# Recognition of a DUF4174 domain by a helical minibinder

The target is a DUF4174 domain-containing protein from Cytophagales, and the sequence used may represent just one domain. Its binding site combines loops with a neighbouring strand and helix. All structures and outcomes described here come from computation, and none from experiment.

Target sequence: MRQLLLLSMLLLPIDAQPAEPTLRQWLAERQWKNRIVLLYAPSANTPELRQQRQLFSADRPGLDERDLLVRELTADNLSATDRAYLSRTLDVPETGFQALLIGKDGGVKLRQSSPFTLKQLFSTIDGMYMRQQEMKKSRR

Starting binder: SSIIEMAAYIKMRLKTAFKRYGKNPSKLPPGSAGGREFRDIRRMLRELYRKDPAAARRVVRQVL

Predicted structure:
């Protein structure tokens, strides 16, 4: 019963890729390779975006070591498809600033309406199973 | 990550979820912590199946 239930859930159609990827496709292409900080804001001039950029500038090598990519999305530049994906699948409110940390497994690990500090971000990432395996492989 | 590493991760998550929430996921409320965990595991298994169906079937078989 358990095996049949799990097997029946494995039947997925293969999606065709468009010329410019949707946010869902962009994230899917990076799953198992990168961690993502997804930043949603009303506009490019939103103060929390500048604050987040400044925080990240303090340790770009630390972000790179953790395979972290930053993706900024603004409400005034989103397609209807990506707006729906953000609201319905990622549960991002349509107003205000939101920061999400998405793990290599595609799961949302952190969600908040203020910028991530590096301490918060790195302590969360360094506690992840895959991060600990990465650090073991790099130690000699 | 390789298919081998992805499969090992999903297997670890599935074993841990069975230990924590029981071996009958269909009885868990969808909004519960267990319901959310198994939903996430099912998503990852579908993704593994798309890349390597035999690997996905092995993960399920090896945990049951």
């Amino acid at each position: 019963m358990r095996q049949l239930l799990l097997l029946s859930m494995l039947l997925l159609p293969i999606d065709a890729q468009p010329a410019e990827p949707t946010l869902r496709q962009w994230l899917a292409e990076r799953q198992w390779k990168n961690r993502i900080v997804l930043l949603y804001a009303p506009s490019a001039n939103t103060p929390e975006l500048r604050q987040q950029r400044q925080l990240f500038s303090a340790d770009r090598p630390g972000l790179d070591e953790r395979d972290l990519l930053v993706r900024e999305l603004t409400a005034d530049n989103l397609s209807a498809t990506d707006r729906a994906y953000l609201s319905r699948t990622l549960d991002v409110p349509e107003t205000g600033f939101q920061a999400l940390l998405i793990g290599k497994d595609g799961g949302v690990k952190l969600r908040q309406s203020s910028p991530f500090t590096l301490k918060q971000l790195f302590s969360t990432i360094d506690g992840m199973y895959m991060r600990q395996q990465e650090m073991k492989k790099s130690r000699r | 990550s390789s298919i081998i590493e992805m499969a090992a991760y999903i297997k670890m998550r599935l074993k841990t979820a069975f230990k924590r929430y029981g071996k009958n996921p269909s009885k868990l409320p969808p909004g519960s912590a267990g319901g959310r965990e198994f939903r996430d595991i099912r998503r990852m298994l579908r993704e593994l199946y798309r890349k390597d169906p035999a690997a996905a079937r092995r993960v399920v078989r090896q945990v049951l």

On the target, the site comprises loop residues Gln31, Trp32, Asp105, Gly106 and Gly107, strand residue Lys109, and helical Tyr129 and Met130. The 64-residue binder meets it with the first two of its three helices. Each candidate is compared with the parent sequence, the best design up to that point.

## F18E and E47Y

The binder's Phe18, in helix 1, has no lasting target contact, while Glu47, in helix 2, hydrogen-bonds to target Gln31. With both swapped, computed binding is about level. Glu18 stays clear and Tyr47 rests against target Trp32, but the binder shifts and loses two contacts with target Asp105. The new aromatic contact may offset those losses.

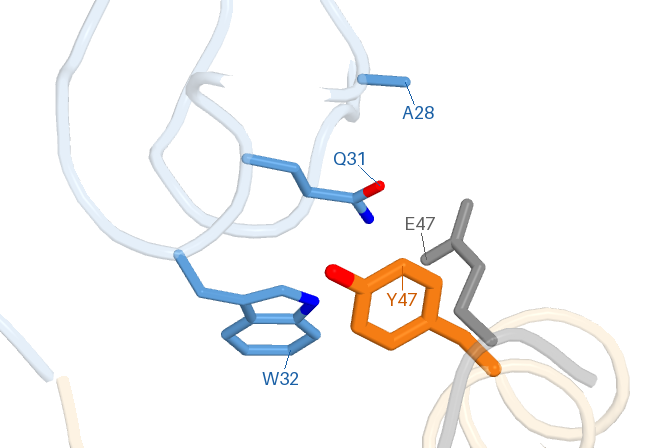
E47Y near target Gln31 and Trp32, with the old side chain gray, the new one orange and target residues blue. Here and below, any dashes link polar atoms that lie close in one sampled model; the text counts only contacts that most of the models share.

## K23R

Lys23 lies in a binder loop and does not engage the target. Arginine here brings neither a predicted gain nor a loss. It keeps the positive charge and likewise finds no partner, although the binder moves and its Met44 leaves target Asp105.

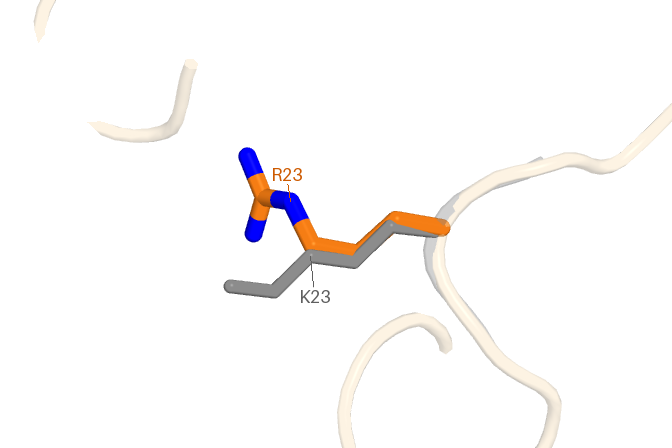
K23R, with no target residue near enough to draw.

## F18L

This swap trades the binder's noncontacting Phe18 for a smaller hydrophobic residue. The modelled interface holds its quality. Leu18 also forms no stable contact in a shifted pose, suggesting that the ring is dispensable.

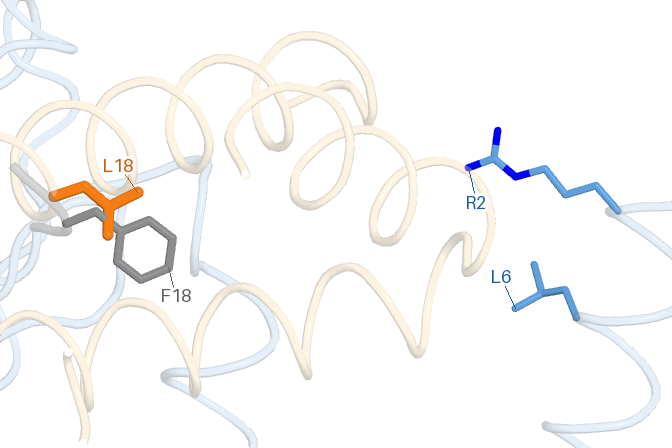
F18L with target Arg2 and Leu6.

## F18L and E47P

The same leucine swap now accompanies proline in place of binder Glu47, the partner of target Gln31. Computed binding goes down, and the binder cannot be placed reliably. Because F18L alone is neutral, proline is the likely cause: it lacks a backbone amide hydrogen and may distort helix 2.

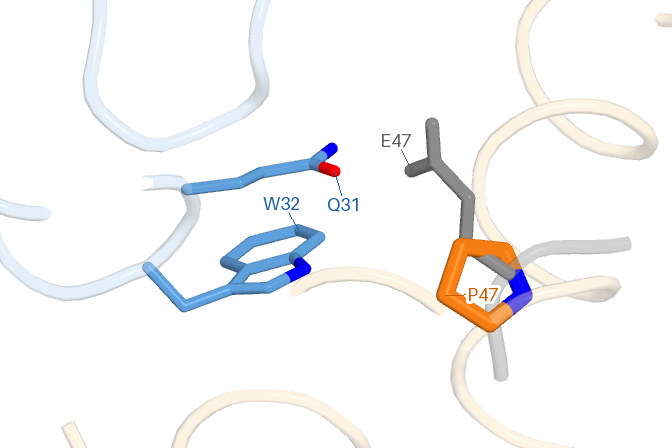
E47P beside target Gln31 and Trp32.

## F18Y and R46W

Neither Phe18 nor Arg46, in binder helix 2, holds on to the target. The candidate is expected to bind about as well as the parent sequence. Both new aromatic residues remain unengaged, so their surface apparently adds little, and a shift separates binder Met44 from target Asp105.

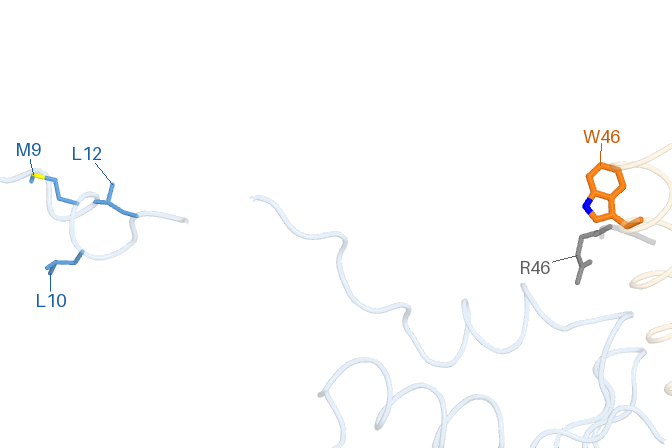
R46W with target Met9, Leu10 and Leu12.

## E5T and E47R

Binder Glu5, in helix 1, forms a salt bridge with target Lys137, and Glu47 bonds to target Gln31. Swapping both gives a large predicted loss. No dependable binding arrangement emerges, so the effects of shortening one side chain and reversing the other's charge cannot be separated.

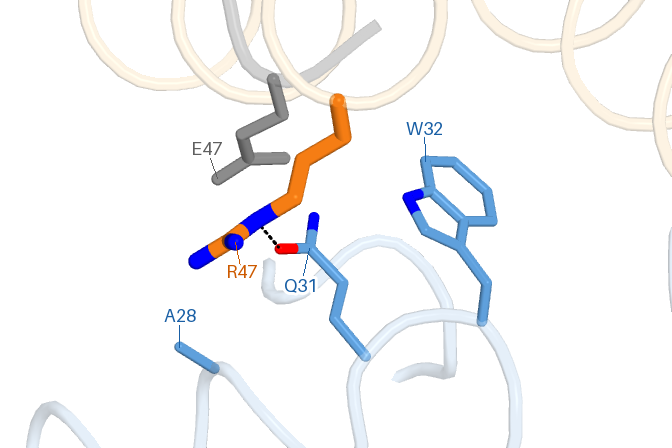
E47R near target Gln31 and Trp32.

## Y9H and L64K

Tyr9, in binder helix 1, nestles among target Trp32, Asp105, Tyr129 and Met130 and hydrogen-bonds to Asp105. The terminal Leu64 is away from the interface. This candidate is expected to be a much weaker binder, and its position on the target is uncertain. Histidine's smaller, more polar ring plausibly fills the tyrosine's place poorly, though L64K may contribute.

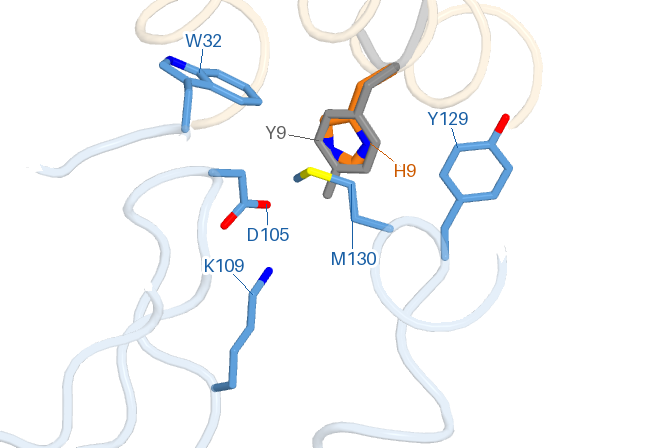
Y9H among target Trp32, Asp105, Tyr129 and Met130.

## R42M and V60I

Arg42 in binder helix 2 and Val60 in helix 3 both lack regular target partners. Computed binding scarcely changes. The replacements stay out of contact too, while the binder shifts and loses the salt bridge from Glu5 to target Lys137, hinting that this bridge is not essential.

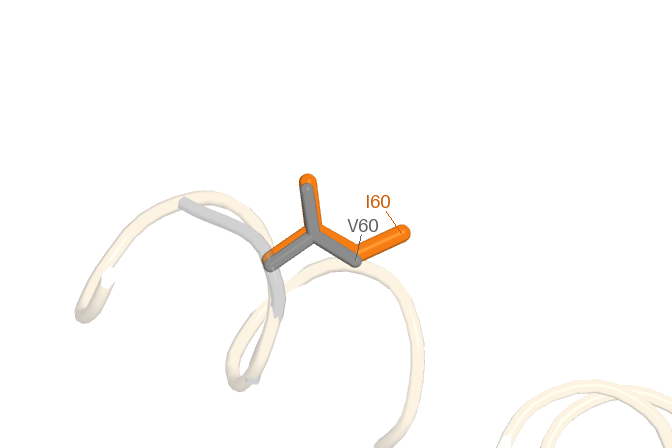
V60I, with no target residue within drawing range.

## E5K and M44L

Binder Glu5 pairs with target Lys137, and Met44, in helix 2, lies against target Trp32 and Asp105. The modelled interface improves greatly, and this candidate becomes the parent sequence. Leu44 keeps only the Trp32 contact, while Lys5 sits near the like-charged Lys137. A compact, less flexible leucine may suit the indole ring well enough to outweigh that repulsion, but neither swap is tested alone.

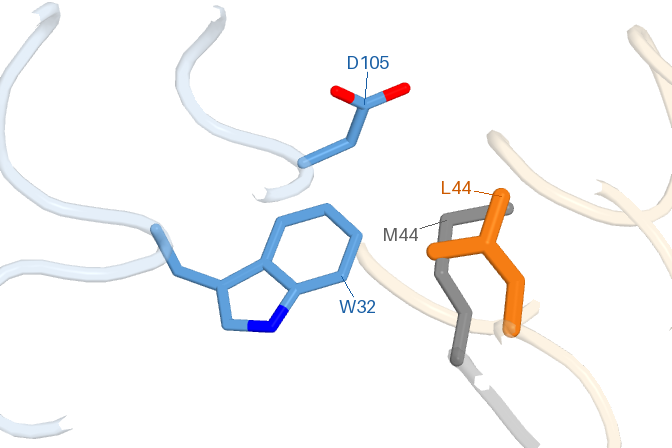
M44L beside target Trp32 and Asp105.

## L44R and E47D

In the binder, Leu44 touches target Trp32 and Glu47 reaches target Gln31. Computed binding falls steeply, leaving no trustworthy pose. Arginine introduces charge at a hydrophobic contact, and the shorter aspartate may not reach Gln31; either could be responsible.

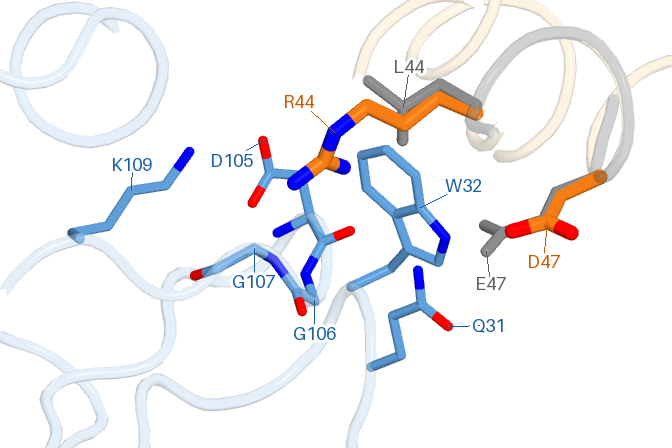
L44R and E47D with target Gln31, Trp32, Asp105 and Lys109.

## D40E and V63A

Asp40, in binder helix 2, sits near the similarly charged target Asp105, whereas Val63, in helix 3, has no target partner. The result is a predicted loss. Glu40 only grazes target Gly107 and Ala63 stays clear. The longer acid may fit this loop less well, but the contacts offer no firm explanation.

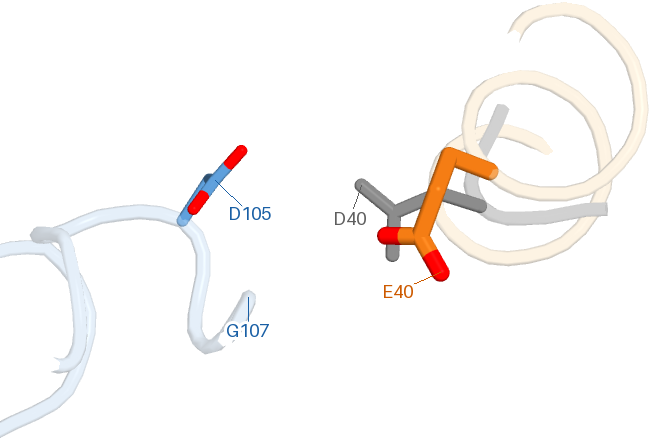
D40E near target Asp105 and Gly107.

## A33P and V63A

V63A is now paired with a swap at Ala33 in binder helix 2, another residue without target contact. Computed binding goes up, and both swaps enter the parent sequence. Neither new residue engages the target, so contacts do not explain the gain. Proline can stabilize the beginning of a helix and may do so here, although its effect is not isolated.

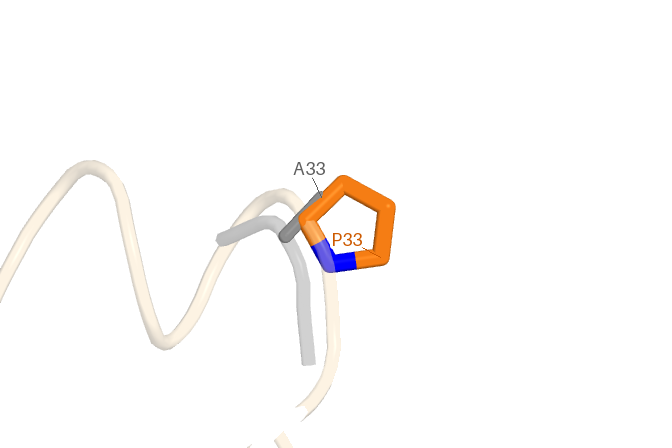
A33P, with no target residue close enough to show.

## Y9F and M12S

Binder Tyr9 touches four target residues and bonds to Asp105, while Met12, one helical turn along, leans on target Tyr129. The modelled interface deteriorates sharply, and no reliable placement is found. Phenylalanine lacks the hydrogen-bonding hydroxyl and serine lacks methionine's hydrophobic reach, so both swaps may matter.

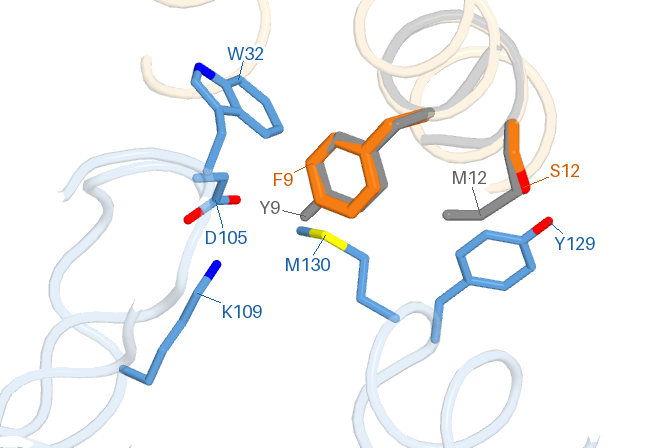
Y9F and M12S with target Trp32, Asp105, Tyr129 and Met130.

## S2L

Ser2, at the start of binder helix 1, makes no persistent target contact. With leucine there, the candidate is expected to be a stronger binder and becomes the parent sequence. Leu2 settles against target Trp32, and binder Lys5 gains a hydrogen bond to that residue's backbone. This single swap probably helps by covering more of the indole with hydrophobic surface.

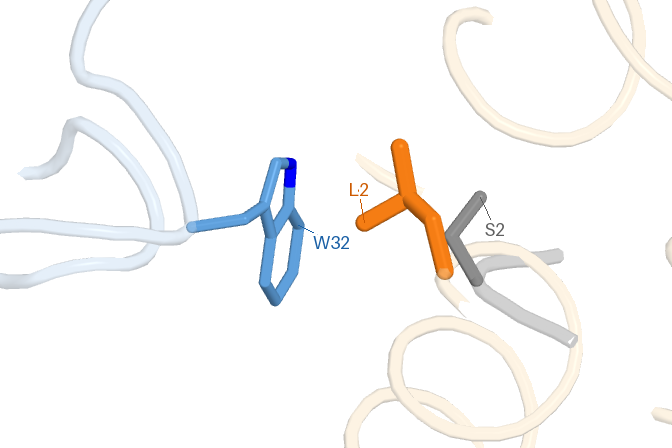
S2L beside target Trp32.

## R13I and L44D

Arg13, in binder helix 1, forms a salt bridge with target Asp105 despite lying near target Lys109; Leu44 contacts target Trp32. A large predicted loss follows. Ile13 meets target Tyr129, and Asp44 presses against the like-charged Asp105. The binder shifts, gaining contacts with target Tyr129, Lys109 and Met128, but its Tyr9 leaves Tyr129 and Lys5 loses its hydrogen bond. These additions seemingly cannot compensate for replacing a favorable charge pair with a repulsive one and giving up a Trp32 contact.

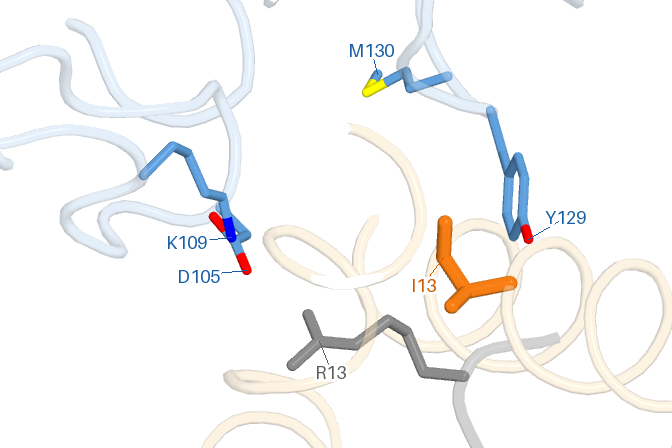
R13I with target Asp105, Lys109, Tyr129 and Met130.

## R13E and L44Y

The same binder residues, Arg13 opposite target Asp105 and Leu44 against target Trp32, now become an acid and an aromatic. Computed binding drops far below that of the parent sequence, with the pose unresolved. Glu13 would probably repel Asp105, and Tyr44 may be too bulky, but their shares are unknown.

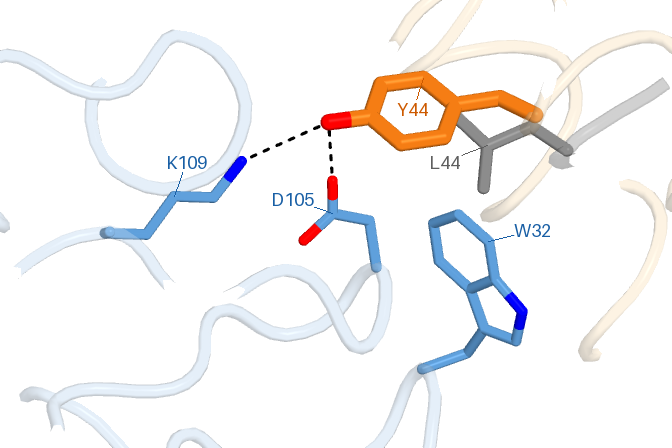
L44Y near target Trp32, Asp105 and Lys109.

## L2Y and Y9H

Binder Leu2 covers target Trp32, and Tyr9 spans target Trp32, Asp105, Tyr129 and Met130. The modelled interface deteriorates substantially. Tyr2 still touches Trp32, and His9 retains the Asp105 hydrogen bond and every neighbour except Tyr129. Binder Lys5 loses its backbone bond to Trp32 and meets target Met130, while Leu44 reaches Asp105. Both candidates containing Y9H fare badly, suggesting that histidine is an inadequate substitute, though each carries a second swap.

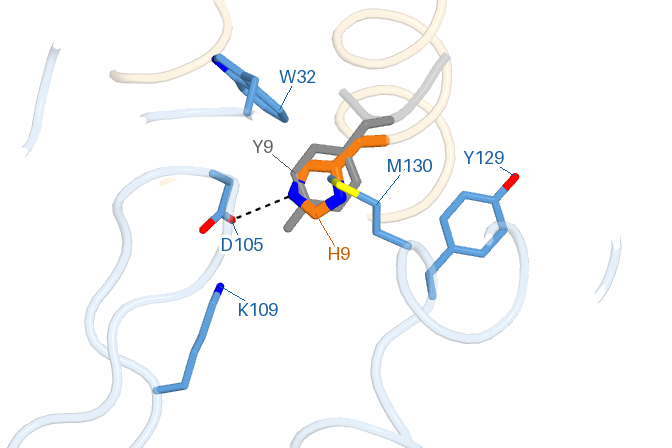
Y9H with target Trp32, Asp105, Tyr129 and Met130.

## The resulting binder

The best design is the S2L candidate, which also carries E5K, A33P, M44L and V63A. It is expected to be a much stronger binder than the starting design, and its interface is predicted with confidence.

Final binder: SLIIKMAAYIKMRLKTAFKRYGKNPSKLPPGSPGGREFRDIRRLLRELYRKDPAAARRVVRQAL

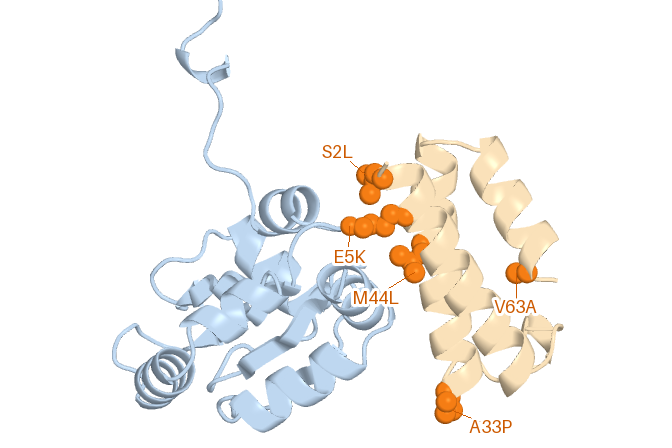
The final complex, with the target pale blue, the binder pale orange and side chains that differ from the start as orange spheres.

## What the target wants

The predictions favor hydrophobic cover for target Trp32, supplied by binder Leu2, Met6, Tyr9 and Leu44, with Lys5 bonding to its backbone. Leu2 has the most direct support, from a single swap. They also favor keeping Tyr9, whose ring spans the site while it bonds to target Asp105, and a hydrophobic Met12 against target Tyr129.

Around target Asp105, the favored binder offers positive charge and hydrogen-bond donors: Arg13 for the salt bridge and Arg43 for the backbone. Binder Glu47 bonds to target Gln31, although tyrosine there is tolerated in one pairing.

The predictions argue against proline at binder position 47, histidine or phenylalanine at 9, loss of the positive charge at 13, and charged or bulky residues at 44. These cautions all come from paired swaps and are correspondingly less certain. The swaps tried at noncontacting positions 18, 23, 42, 46 and 60 offer no predicted benefit, whereas Pro33 and Ala63 together are favored without touching the target.